The target is L antigen family member 3 from Brachionus, or possibly one domain of it. Its site spans a face of β-strands, the adjoining loops and part of a helix.

Target sequence: MNDLLTAQLTIPFSCQKHAKIVYETLRVDQEPRKNLIKREISLNPSSVTVAWWAKESRILRVSVQSIIDHIHSILTTIHQFE

Starting antibody Fv: VH: EVQLQESGPGLVKPSETLSLTCTVSGDSIGINYLNWIRQPPGRALEWMGYIDHEGHIVYSLSLRSRITISRDTSKNQYSLRLSSVTAADTAMYYCALKQLSANPRIYWGQGTTVTVSS VL: DIVLTQSPSSLSASVGDRVTITCRASESVSDSSTDLLHWFQQKPGKAPKLLIYLADWLQSGVPSRFSGSGSGTDFTLTISSLQPEDFATYYCQQSRSYPYTFGQGTKLEIK

The predicted pose of the binder on its target:
């Protein structure tokens, strides 16, 4: 019952506008296997925090890597249009 | 183990400033949020705002013009100031530390009652 | 602000009863990944205690007679067999949008 795996990631941004763009984009992505993993995405004034709780390490690693990849994609898009 | 204790005057006159301190003992490692939450007598809990482990602050919009949350890192103490108080600000005030990486996920102080009365 | 409305506002029940408390949100408290709805217990004169987080996951140290369910706007806290120590007020709380908000509470009295 208490063997949940956890992970946390905070990504700082240069301004609140970029943090909000990333936050709103990330929160629409679906997380499969909701019975095995849950996540909470939070917006801070100039950062985004992601927290995970998972029953399996493989699913946790995949979800963490997916978020990292999505953040990279979002930042690349922001730089192209600014 | 983290423990939180609120302190401050229990009686504040209308139009003055309510000022409370939350003292945190024990180690809080990683991402955390120190929240202020109040509960008027017989009413629902109301989230007031937080300050995070890096000093970022978010306030409830309804209180934004009157509230200040700050941290004294040298004393592991947090402060709440609420200006221009009225009888509607009479409540039990709590500090609560939300931690993303720990069990328990949230620690609460015992609370302190503040009464606004002439 | 997301308004959380609990039902009932109060109830009386006997030890051993199954108790159900509902929480309805004025707009979805779920995103595509997670239901951002939590349940707290508060005994008289004490600070609230987290029972259930993310709709249906039990906080460590909380008895298994407590369970949560629901998604979107409709959520339920269930106590499968009421114990004397479960006399308290129960609150739902959402963390989907600032400001974080609580339901008005459900006071559970034991007959």
């Amino acid at each position: 019952m208490n063997d949940l795996l956890t992970a946390q990631l905070t990504i700082p941004f240069s301004c609140q506008k970029h943090a909000k763009i990333v936050y709103e984009t990330l929160r629409v992505d679906q997380e499969p296997r909701k019975n095995l993993i849950k996540r909470e995405i939070s917006l801070n004034p100039s950062s985004v925090t992601v927290a995970w709780w998972a029953k399996e390490s493989r699913i946790l690693r995949v979800s963490v890597q997916s978020i990292i990849d999505h953040i990279h994609s979002i930042l690349t898009t922001i730089h192209q249009f600014e | 183990e983290v423990q939180l204790q609120e302190s401050g005057p229990g009686l504040v006159k209308p139009s003055e400033t309510l000022s409370l301190t939350c003292t945190v003992s024990g180690d809080s490692i990683g991402i955390n949020y120190l929240n202020w939450i109040r509960q008027p007598p017989g009413r629902a809990l109301e989230w007031m705002g937080y300050i995070d482990h890096e000093g970022h602050i978010v306030y409830s919009l309804s209180l934004r013009s009157r509230i200040t949350i700050s941290r004294d890192t040298s004393k592991n103490q947090y402060s709440l100031r609420l200006s221009s108080v009225t009888a509607a600000d009479t409540a039990m005030y709590y500090c609560a530390l939300k931690q993303l990486s720990a069990n328990p996920r949230i620690y609460w102080g015992q609370g302190t009652t503040v009464t606004v009365s002439s | 602000d997301i308004v959380l409305t609990q039902s009932p506002s109060s109830l009386s029940a006997s030890v051993g009863d199954r108790v159900t408390i509902t929480c309805r949100a004025s707009e979805s408290v779920s995103d595509s990944s997670t239901d951002l709805l939590h349940w707290f217990q508060q005994k008289p004169g004490k600070a609230p205690k987290l029972l259930i987080y993310l709709a249906d996951w039990l906080q460590s140290g909380v008895p298994s007679r407590f369970s949560g369910s629901g998604s979107g706007t409709d959520f339920t806290l269930t106590i499968s067999s009421l114990q004397p120590e479960d006399f308290a007020t129960y609150y739902c709380q959402q963390s989907r949008s600032y400001p974080y908000t609580f339901g008005q509470g459900t006071k559970l009295e034991i007959k």

All structures and binding outcomes here are computed, and none comes from an assay. Numbering is sequential along each chain. Antibody residues are marked heavy or light, and unmarked residues are the target's. Each mutant is built on and compared with the baseline, the best design so far.

Mutant 1 carries heavy Tyr33Phe/His56Tyr/Ala102Gly and light Leu36Tyr. Originally, heavy Tyr33 grazes Ser42 and Thr49, heavy His56 rests on Pro45, heavy Ala102 lacks steady contact, and light Leu36 lies against Glu40. Predicted affinity increases greatly, making this the baseline. Heavy Tyr56 covers the Asn44–Ser47 turn, the heavy Gly102 backbone hydrogen-bonds to Trp53, and light Tyr36 bonds to Arg27 and the Ile41 backbone. These additions plausibly outweigh a lost salt bridge from heavy Arg105 to Glu40, though no edit is isolated.

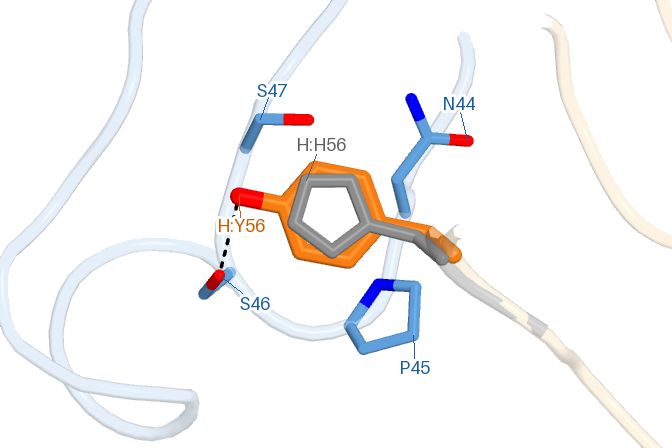
Heavy His56Tyr beside Asn44, Pro45, Ser46 and Ser47, with the old side chain gray, the new orange and the target blue. These views use one predicted model apiece and draw its polar contacts as dashes; some don't hold up in repeat predictions, and the text doesn't count them.

Mutant 2 combines heavy Tyr50Asn/Glu54Gln/Gln99Asn with light Arg96Tyr. Heavy Tyr50 hydrogen-bonds to Asn44, heavy Glu54 brushes Thr10, heavy Gln99 has no stable partner, and light Arg96 sits against Arg27. The mutant is superior by the score and becomes the baseline. Heavy Asn50 preserves the bond, heavy Gln54 engages Thr10 and Ser47, and light Tyr96 adds a backbone bond to Tyr23. Removing a positive charge beside Arg27 probably also helps.

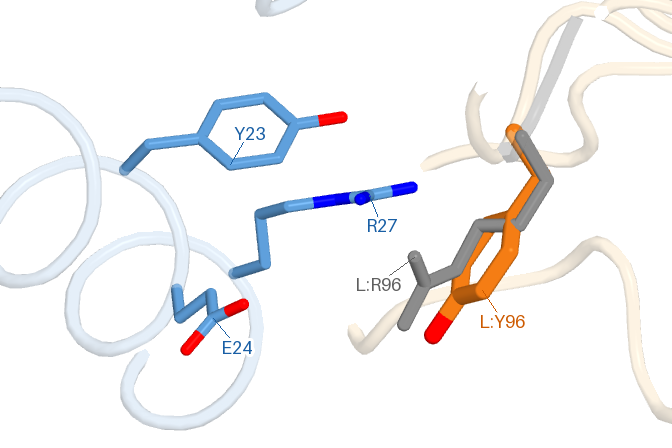
Light Arg96Tyr with Tyr23, Glu24 and Arg27.

Mutant 3 has heavy Gly30Ser and light Ser32Ala. Heavy Gly30 makes no lasting contact, while light Ser32 bonds to the Arg27 backbone and touches Val28 and Gln30. This is a better predicted binder, and both edits are kept. Light Ala32 retains the packing and backbone pairing without the hydroxyl, and heavy Ser30 finds no partner. The contacts do not explain the gain.

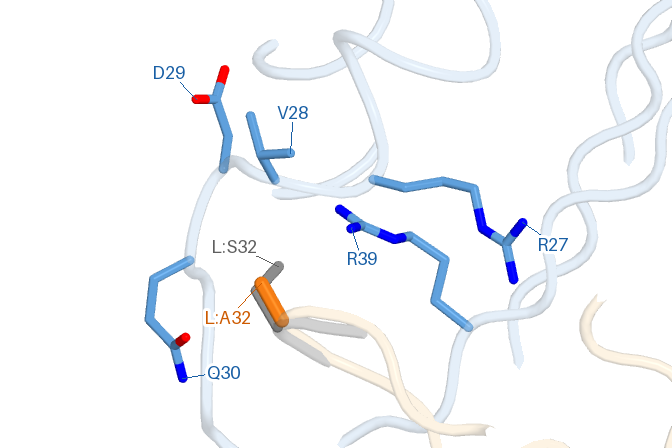
Light Ser32Ala with Arg27, Val28, Gln30 and Arg39.

Mutant 4 introduces heavy Asn50Tyr/Gln54Asn/Asn103Pro and light Ala32Ser. Heavy Asn50 bonds to Asn44, heavy Gln54 meets Thr10 and Ser47, heavy Asn103 skims Leu4, Thr6 and Trp53, and light Ala32 adjoins Arg27, Val28 and Gln30. Predicted affinity decreases sharply. Light Ser32 adds hydrogen bonds, but the shorter heavy Asn54 loses Ser47, suggesting that reach matters there.

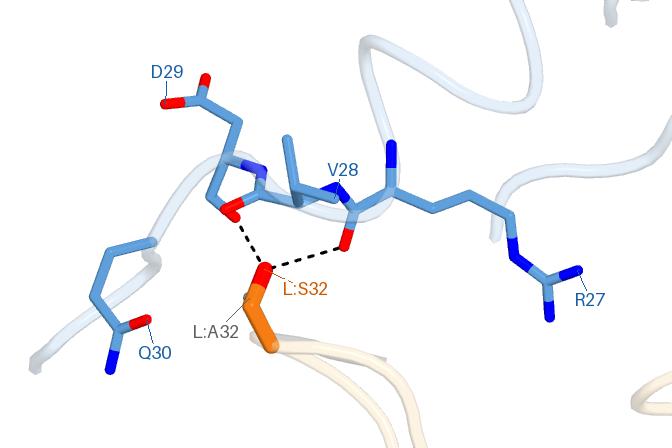
Light Ala32Ser beside Arg27, Val28, Asp29 and Gln30.

In mutant 5, the edits are heavy His53Phe/Ile57Pro/Asn103Pro and light Trp57Glu. Heavy His53 bonds to Thr10, heavy Ile57 and Asn103 are peripheral, and light Trp57 covers Leu4, Lys38 and Trp53. The result is far inferior by the score. The pose shifts and the Thr10 bond disappears. Light Glu57 pairs with Lys38, which probably cannot replace the indole's broad packing.

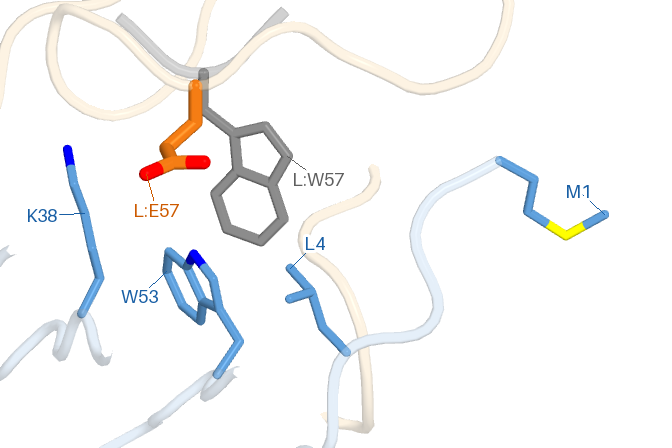
Light Trp57Glu with Leu4, Lys38 and Trp53.

Heavy Phe33Asp/Tyr56Phe defines mutant 6. Heavy Phe33 lies on Ser42 and Asn44, and heavy Tyr56 spans Asn44–Ser47. It is a much poorer predicted binder. Heavy Asp33 makes no steady contact, and heavy Phe56 loses Ser46 and the backbone bond to Asn44. Reduced coverage of the turn is a likely cause.

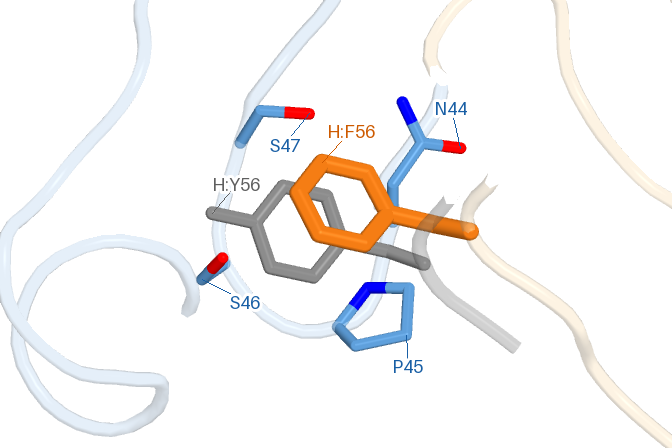
Heavy Tyr56Phe beside Asn44, Pro45, Ser46 and Ser47.

Mutant 7 makes heavy Asn50Thr/Gln54Leu/Val58His and light Tyr36Ile. The heavy residues contact Asn44, Thr10/Ser47 and Asn44/Pro45, respectively, while light Tyr36 touches Glu40 and bonds to the Ile41 backbone. A large decrease in predicted affinity follows. The replacements lose the hydrogen bonds to Asn44, Ser47 and Ile41, perhaps leaving these polar groups poorly satisfied.

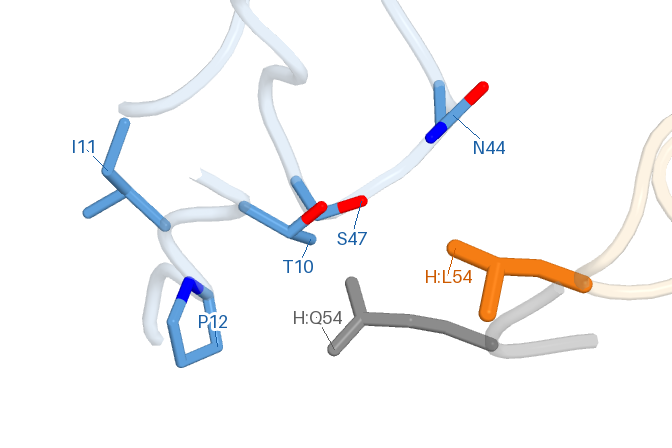
Heavy Gln54Leu with Thr10, Asn44 and Ser47.

Mutant 8 pairs heavy Leu100Phe with light Thr34Ser/Asp35Trp/Tyr98Phe. Heavy Leu100 touches Trp53, light Thr34 bonds to the Arg39 backbone, light Asp35 has no steady partner, and light Tyr98 bonds to Asn44 and the Leu43 backbone. By the score, it is inferior. Heavy Phe100 trades Trp53 for Gln8, Thr49 and Ala51, and light Ser34 keeps its bond. Light Phe98 loses both of its bonds, a plausible cost of removing the hydroxyl.

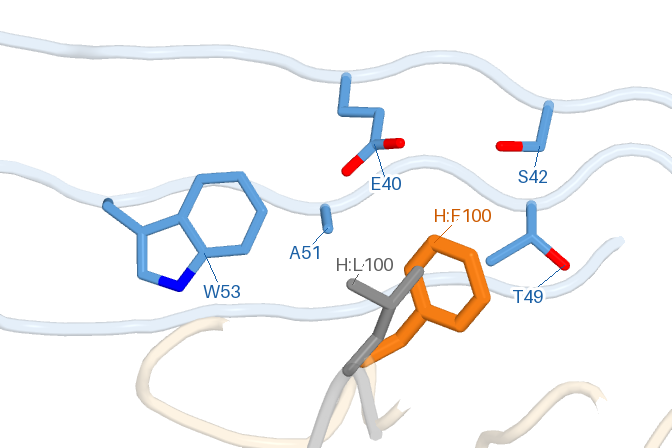
Heavy Leu100Phe with Thr49, Ala51 and Trp53.

Mutant 9 contains heavy Phe33Thr/Asn103Ser and light Ser33Val/Tyr36Phe. Heavy Phe33 contacts Ser42 and Asn44, heavy Asn103 is marginal, and light Ser33 and Tyr36 bond to Arg39 and Ile41, respectively. Predicted affinity decreases markedly. The pose moves, heavy Thr33 disengages, and both light replacements pack without hydrogen bonding. Light Phe36 still meets Glu40, suggesting that the ring alone is insufficient.

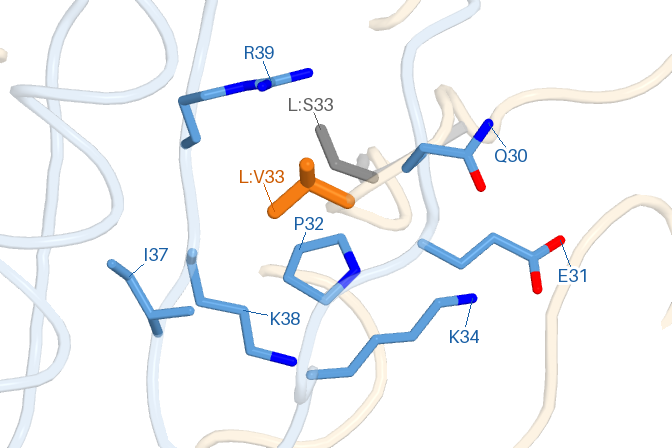
Light Ser33Val with Gln30, Pro32 and Arg39.

Mutant 10 brings heavy Val58Arg/Ser101Asp and light Asp31Asn/Ser33Thr. Heavy Val58 rests on Asn44 and Pro45, heavy Ser101 grazes Gln8, light Asp31 forms a salt bridge with Arg27, and light Ser33 bonds to Arg39. The combination is far inferior by the score. Heavy Arg58 reaches the Leu43 backbone and light Asn31 the Arg27 backbone, but these bonds apparently cannot offset the lost salt bridge, Arg39 bond and Pro45 packing.

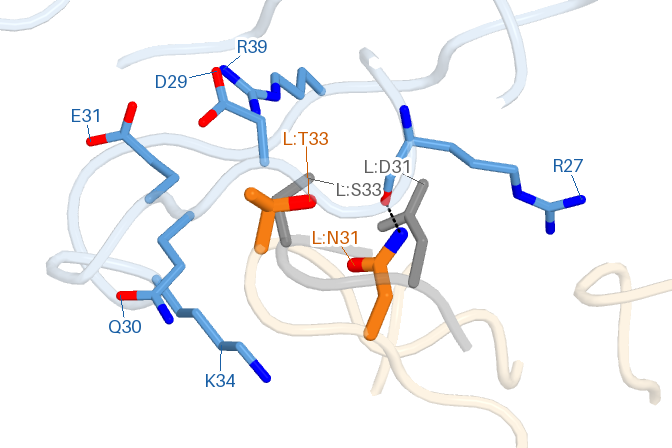
Light Asp31Asn/Ser33Thr with Arg27, Gln30, Lys34 and Arg39.

For mutant 11, heavy His53Tyr/Asn103Pro joins light Ala32Ser/Ser33Val. Heavy His53 contacts Thr10 and Thr49, heavy Asn103 is peripheral, and light Ala32 and Ser33 bond to Arg27 and Arg39, respectively. A much poorer predicted binder results. Heavy Tyr53 keeps Thr10 but loses Thr49, and light Val33 cannot hydrogen-bond through its side chain. These losses may outweigh the extra bonds from light Ser32.

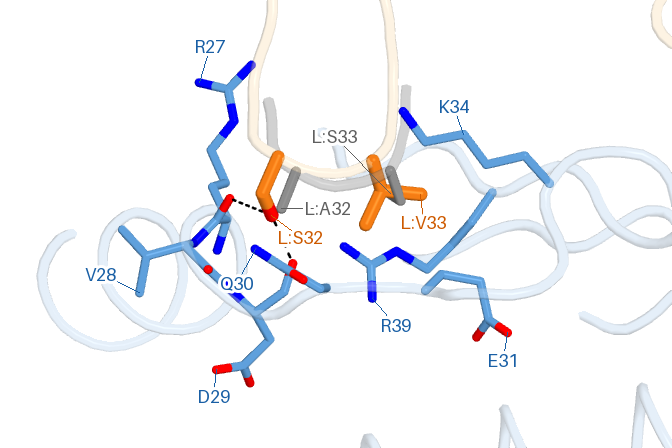
Light Ala32Ser/Ser33Val with Arg27, Val28, Gln30 and Arg39.

Mutant 12 carries heavy Lys98Gln/Leu100Ile/Asn103Asp and light Thr34Val. Heavy Lys98 pairs with Glu40, heavy Leu100 and, faintly, Asn103 touch Trp53, and light Thr34 bonds to the Arg39 backbone. Predicted affinity decreases steeply. The complex cannot be modelled reliably, so its contacts are unknown. Removing a positive charge and adding a negative one may be unfavorable near Glu40.

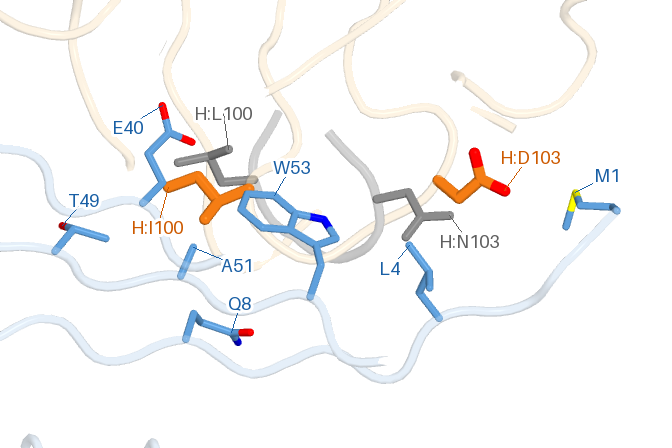
Heavy Leu100Ile/Asn103Asp with Leu4, Glu40, Ala51 and Trp53.

Mutant 13 has heavy Leu100Phe/Pro104Phe and light Thr34Ile/Tyr36Leu. Both heavy residues lie against Trp53, while light Thr34 and Tyr36 bond to the Arg39 and Ile41 backbones. The score marks it as far inferior. All four replacements touch the target, yet both backbone bonds vanish. Nonpolar bulk seems a poor substitute along this strand.

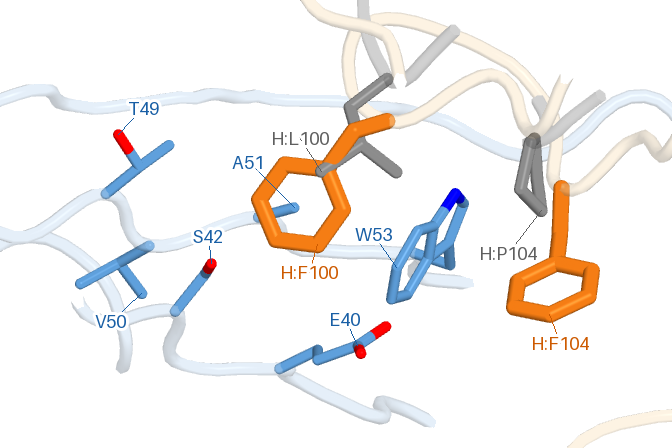
Heavy Leu100Phe/Pro104Phe with Glu40, Ser42, Ala51 and Trp53.

Mutant 14 combines heavy Ile51Leu with light Asp31Glu/Tyr96Val/Tyr98Leu. Heavy Ile51 brushes Asn44, light Asp31 and Tyr96 lie against Arg27, and light Tyr98 bonds to Leu43 and Asn44. Its predicted affinity decreases greatly. Light Glu31 preserves the salt bridge and light Val96 the backbone bonds, so the likelier costs are lost ring packing on Arg27 and the disengagement of light Leu98.

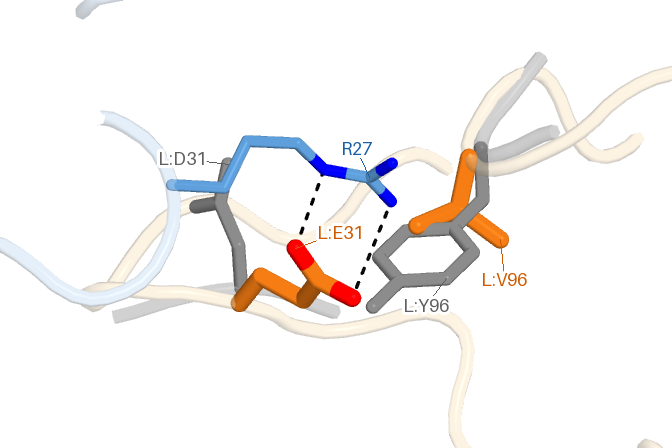
Light Asp31Glu/Tyr96Val beside Arg27.

Heavy Tyr56Gly/Gly102Ala/Pro104Glu and light Ser33Asp make up mutant 15. Heavy Tyr56 covers Asn44–Ser47, heavy Gly102 and Pro104 engage Trp53, and light Ser33 bonds to Arg39. This is a far poorer predicted binder. Light Asp33 gains a salt bridge to Arg39, but the pose shifts, probably because heavy Gly56 scarcely meets the turn and heavy Ala102 and Glu104 release Trp53.

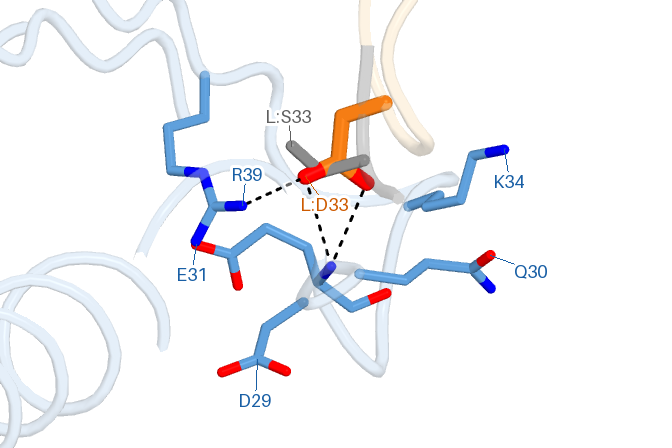
Light Ser33Asp with Gln30, Glu31 and Arg39.

Mutant 16 introduces heavy Tyr56Leu and light Asp35Trp/Tyr36Trp/Tyr96Gln. Heavy Tyr56 holds the turn, light Asp35 lacks steady contact, light Tyr36 meets Glu40 and Ile41, and light Tyr96 meets Tyr23 and Arg27. It proves far inferior by the score, with no trustworthy pose. Replacing three contacting tyrosines may remove too many anchors.

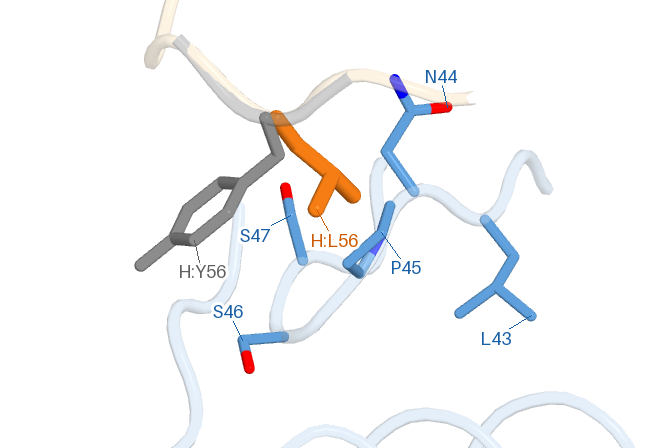
Heavy Tyr56Leu, overlaid on the baseline pose, beside Asn44, Pro45, Ser46 and Ser47.

Mutant 17 carries light Tyr36Pro/Tyr98Asp, at residues that bond to the Ile41 and Leu43 backbones. Predicted affinity decreases substantially. The docking is too uncertain to assign contacts, though both short replacements probably lack the reach to meet the strand.

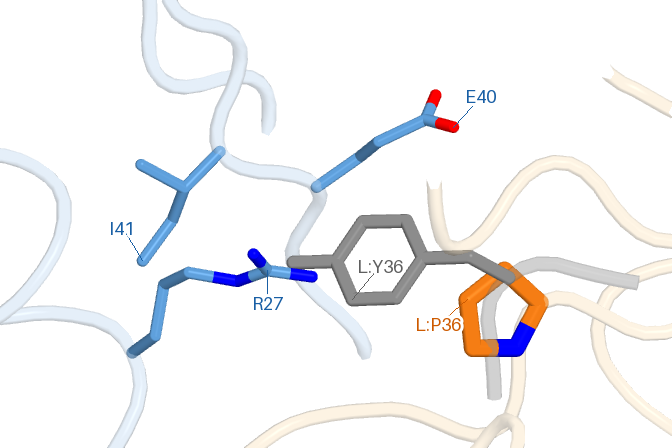
Light Tyr36Pro with Arg27, Glu40 and Ile41.

Mutant 18 has heavy Val58Leu and light Tyr36Thr. Heavy Val58 touches Asn44 and Pro45, and light Tyr36 contacts Glu40 and Ile41. The pair gives a much poorer predicted binder. Heavy Leu58 keeps its contacts, although nearby bonds to Asn44 and Ser47 are lost. Light Thr36 disengages, suggesting that a hydroxyl needs tyrosine's length here.

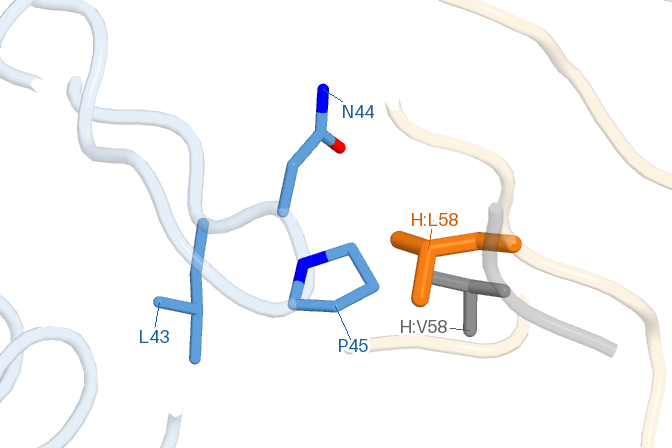
Heavy Val58Leu beside Leu43, Asn44 and Pro45.

The best design is mutant 3, far superior to the start by the score and with a confidently predicted interface. It carries heavy Gly30Ser/Tyr33Phe/Tyr50Asn/Glu54Gln/His56Tyr/Gln99Asn/Ala102Gly and light Ser32Ala/Leu36Tyr/Arg96Tyr.

Final sequence: VH: EVQLQESGPGLVKPSETLSLTCTVSGDSISINFLNWIRQPPGRALEWMGNIDHQGYIVYSLSLRSRITISRDTSKNQYSLRLSSVTAADTAMYYCALKNLSGNPRIYWGQGTTVTVSS VL: DIVLTQSPSSLSASVGDRVTITCRASESVSDASTDYLHWFQQKPGKAPKLLIYLADWLQSGVPSRFSGSGSGTDFTLTISSLQPEDFATYYCQQSYSYPYTFGQGTKLEIK

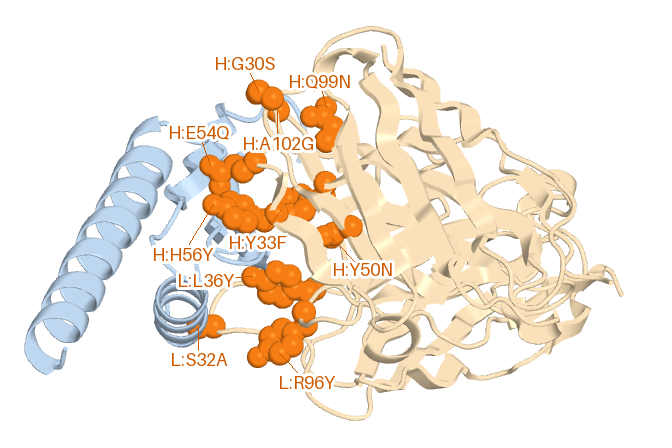
The final complex, with the target pale blue, the antibody pale orange and side chains that differ from the start as orange spheres.

Because edits come in groups, individual preferences remain inferences. The predictions favor hydroxyl-bearing side chains along the Arg39–Leu43 strand: light Ser33, a small one at light 34, and the long-reaching light Tyr36 and Tyr98. Around the Asn44–Ser47 turn and neighboring Thr10, they favor packing from heavy Phe33, Tyr56 and Val58, with hydrogen bonds from heavy Asn50, Asp52, His53 and Gln54. Trp53 suits light Trp57 and heavy Leu100, Gly102 and Pro104. Charges are best matched, with heavy Lys98 facing Glu40, light Asp56 facing Lys38, and light Asp31 facing Arg27 alongside neutral light Tyr96. The predictions disfavor a positive charge beside Arg27, shortening the contacting aromatics, and exchanging hydrogen bonds to the strand for nonpolar bulk.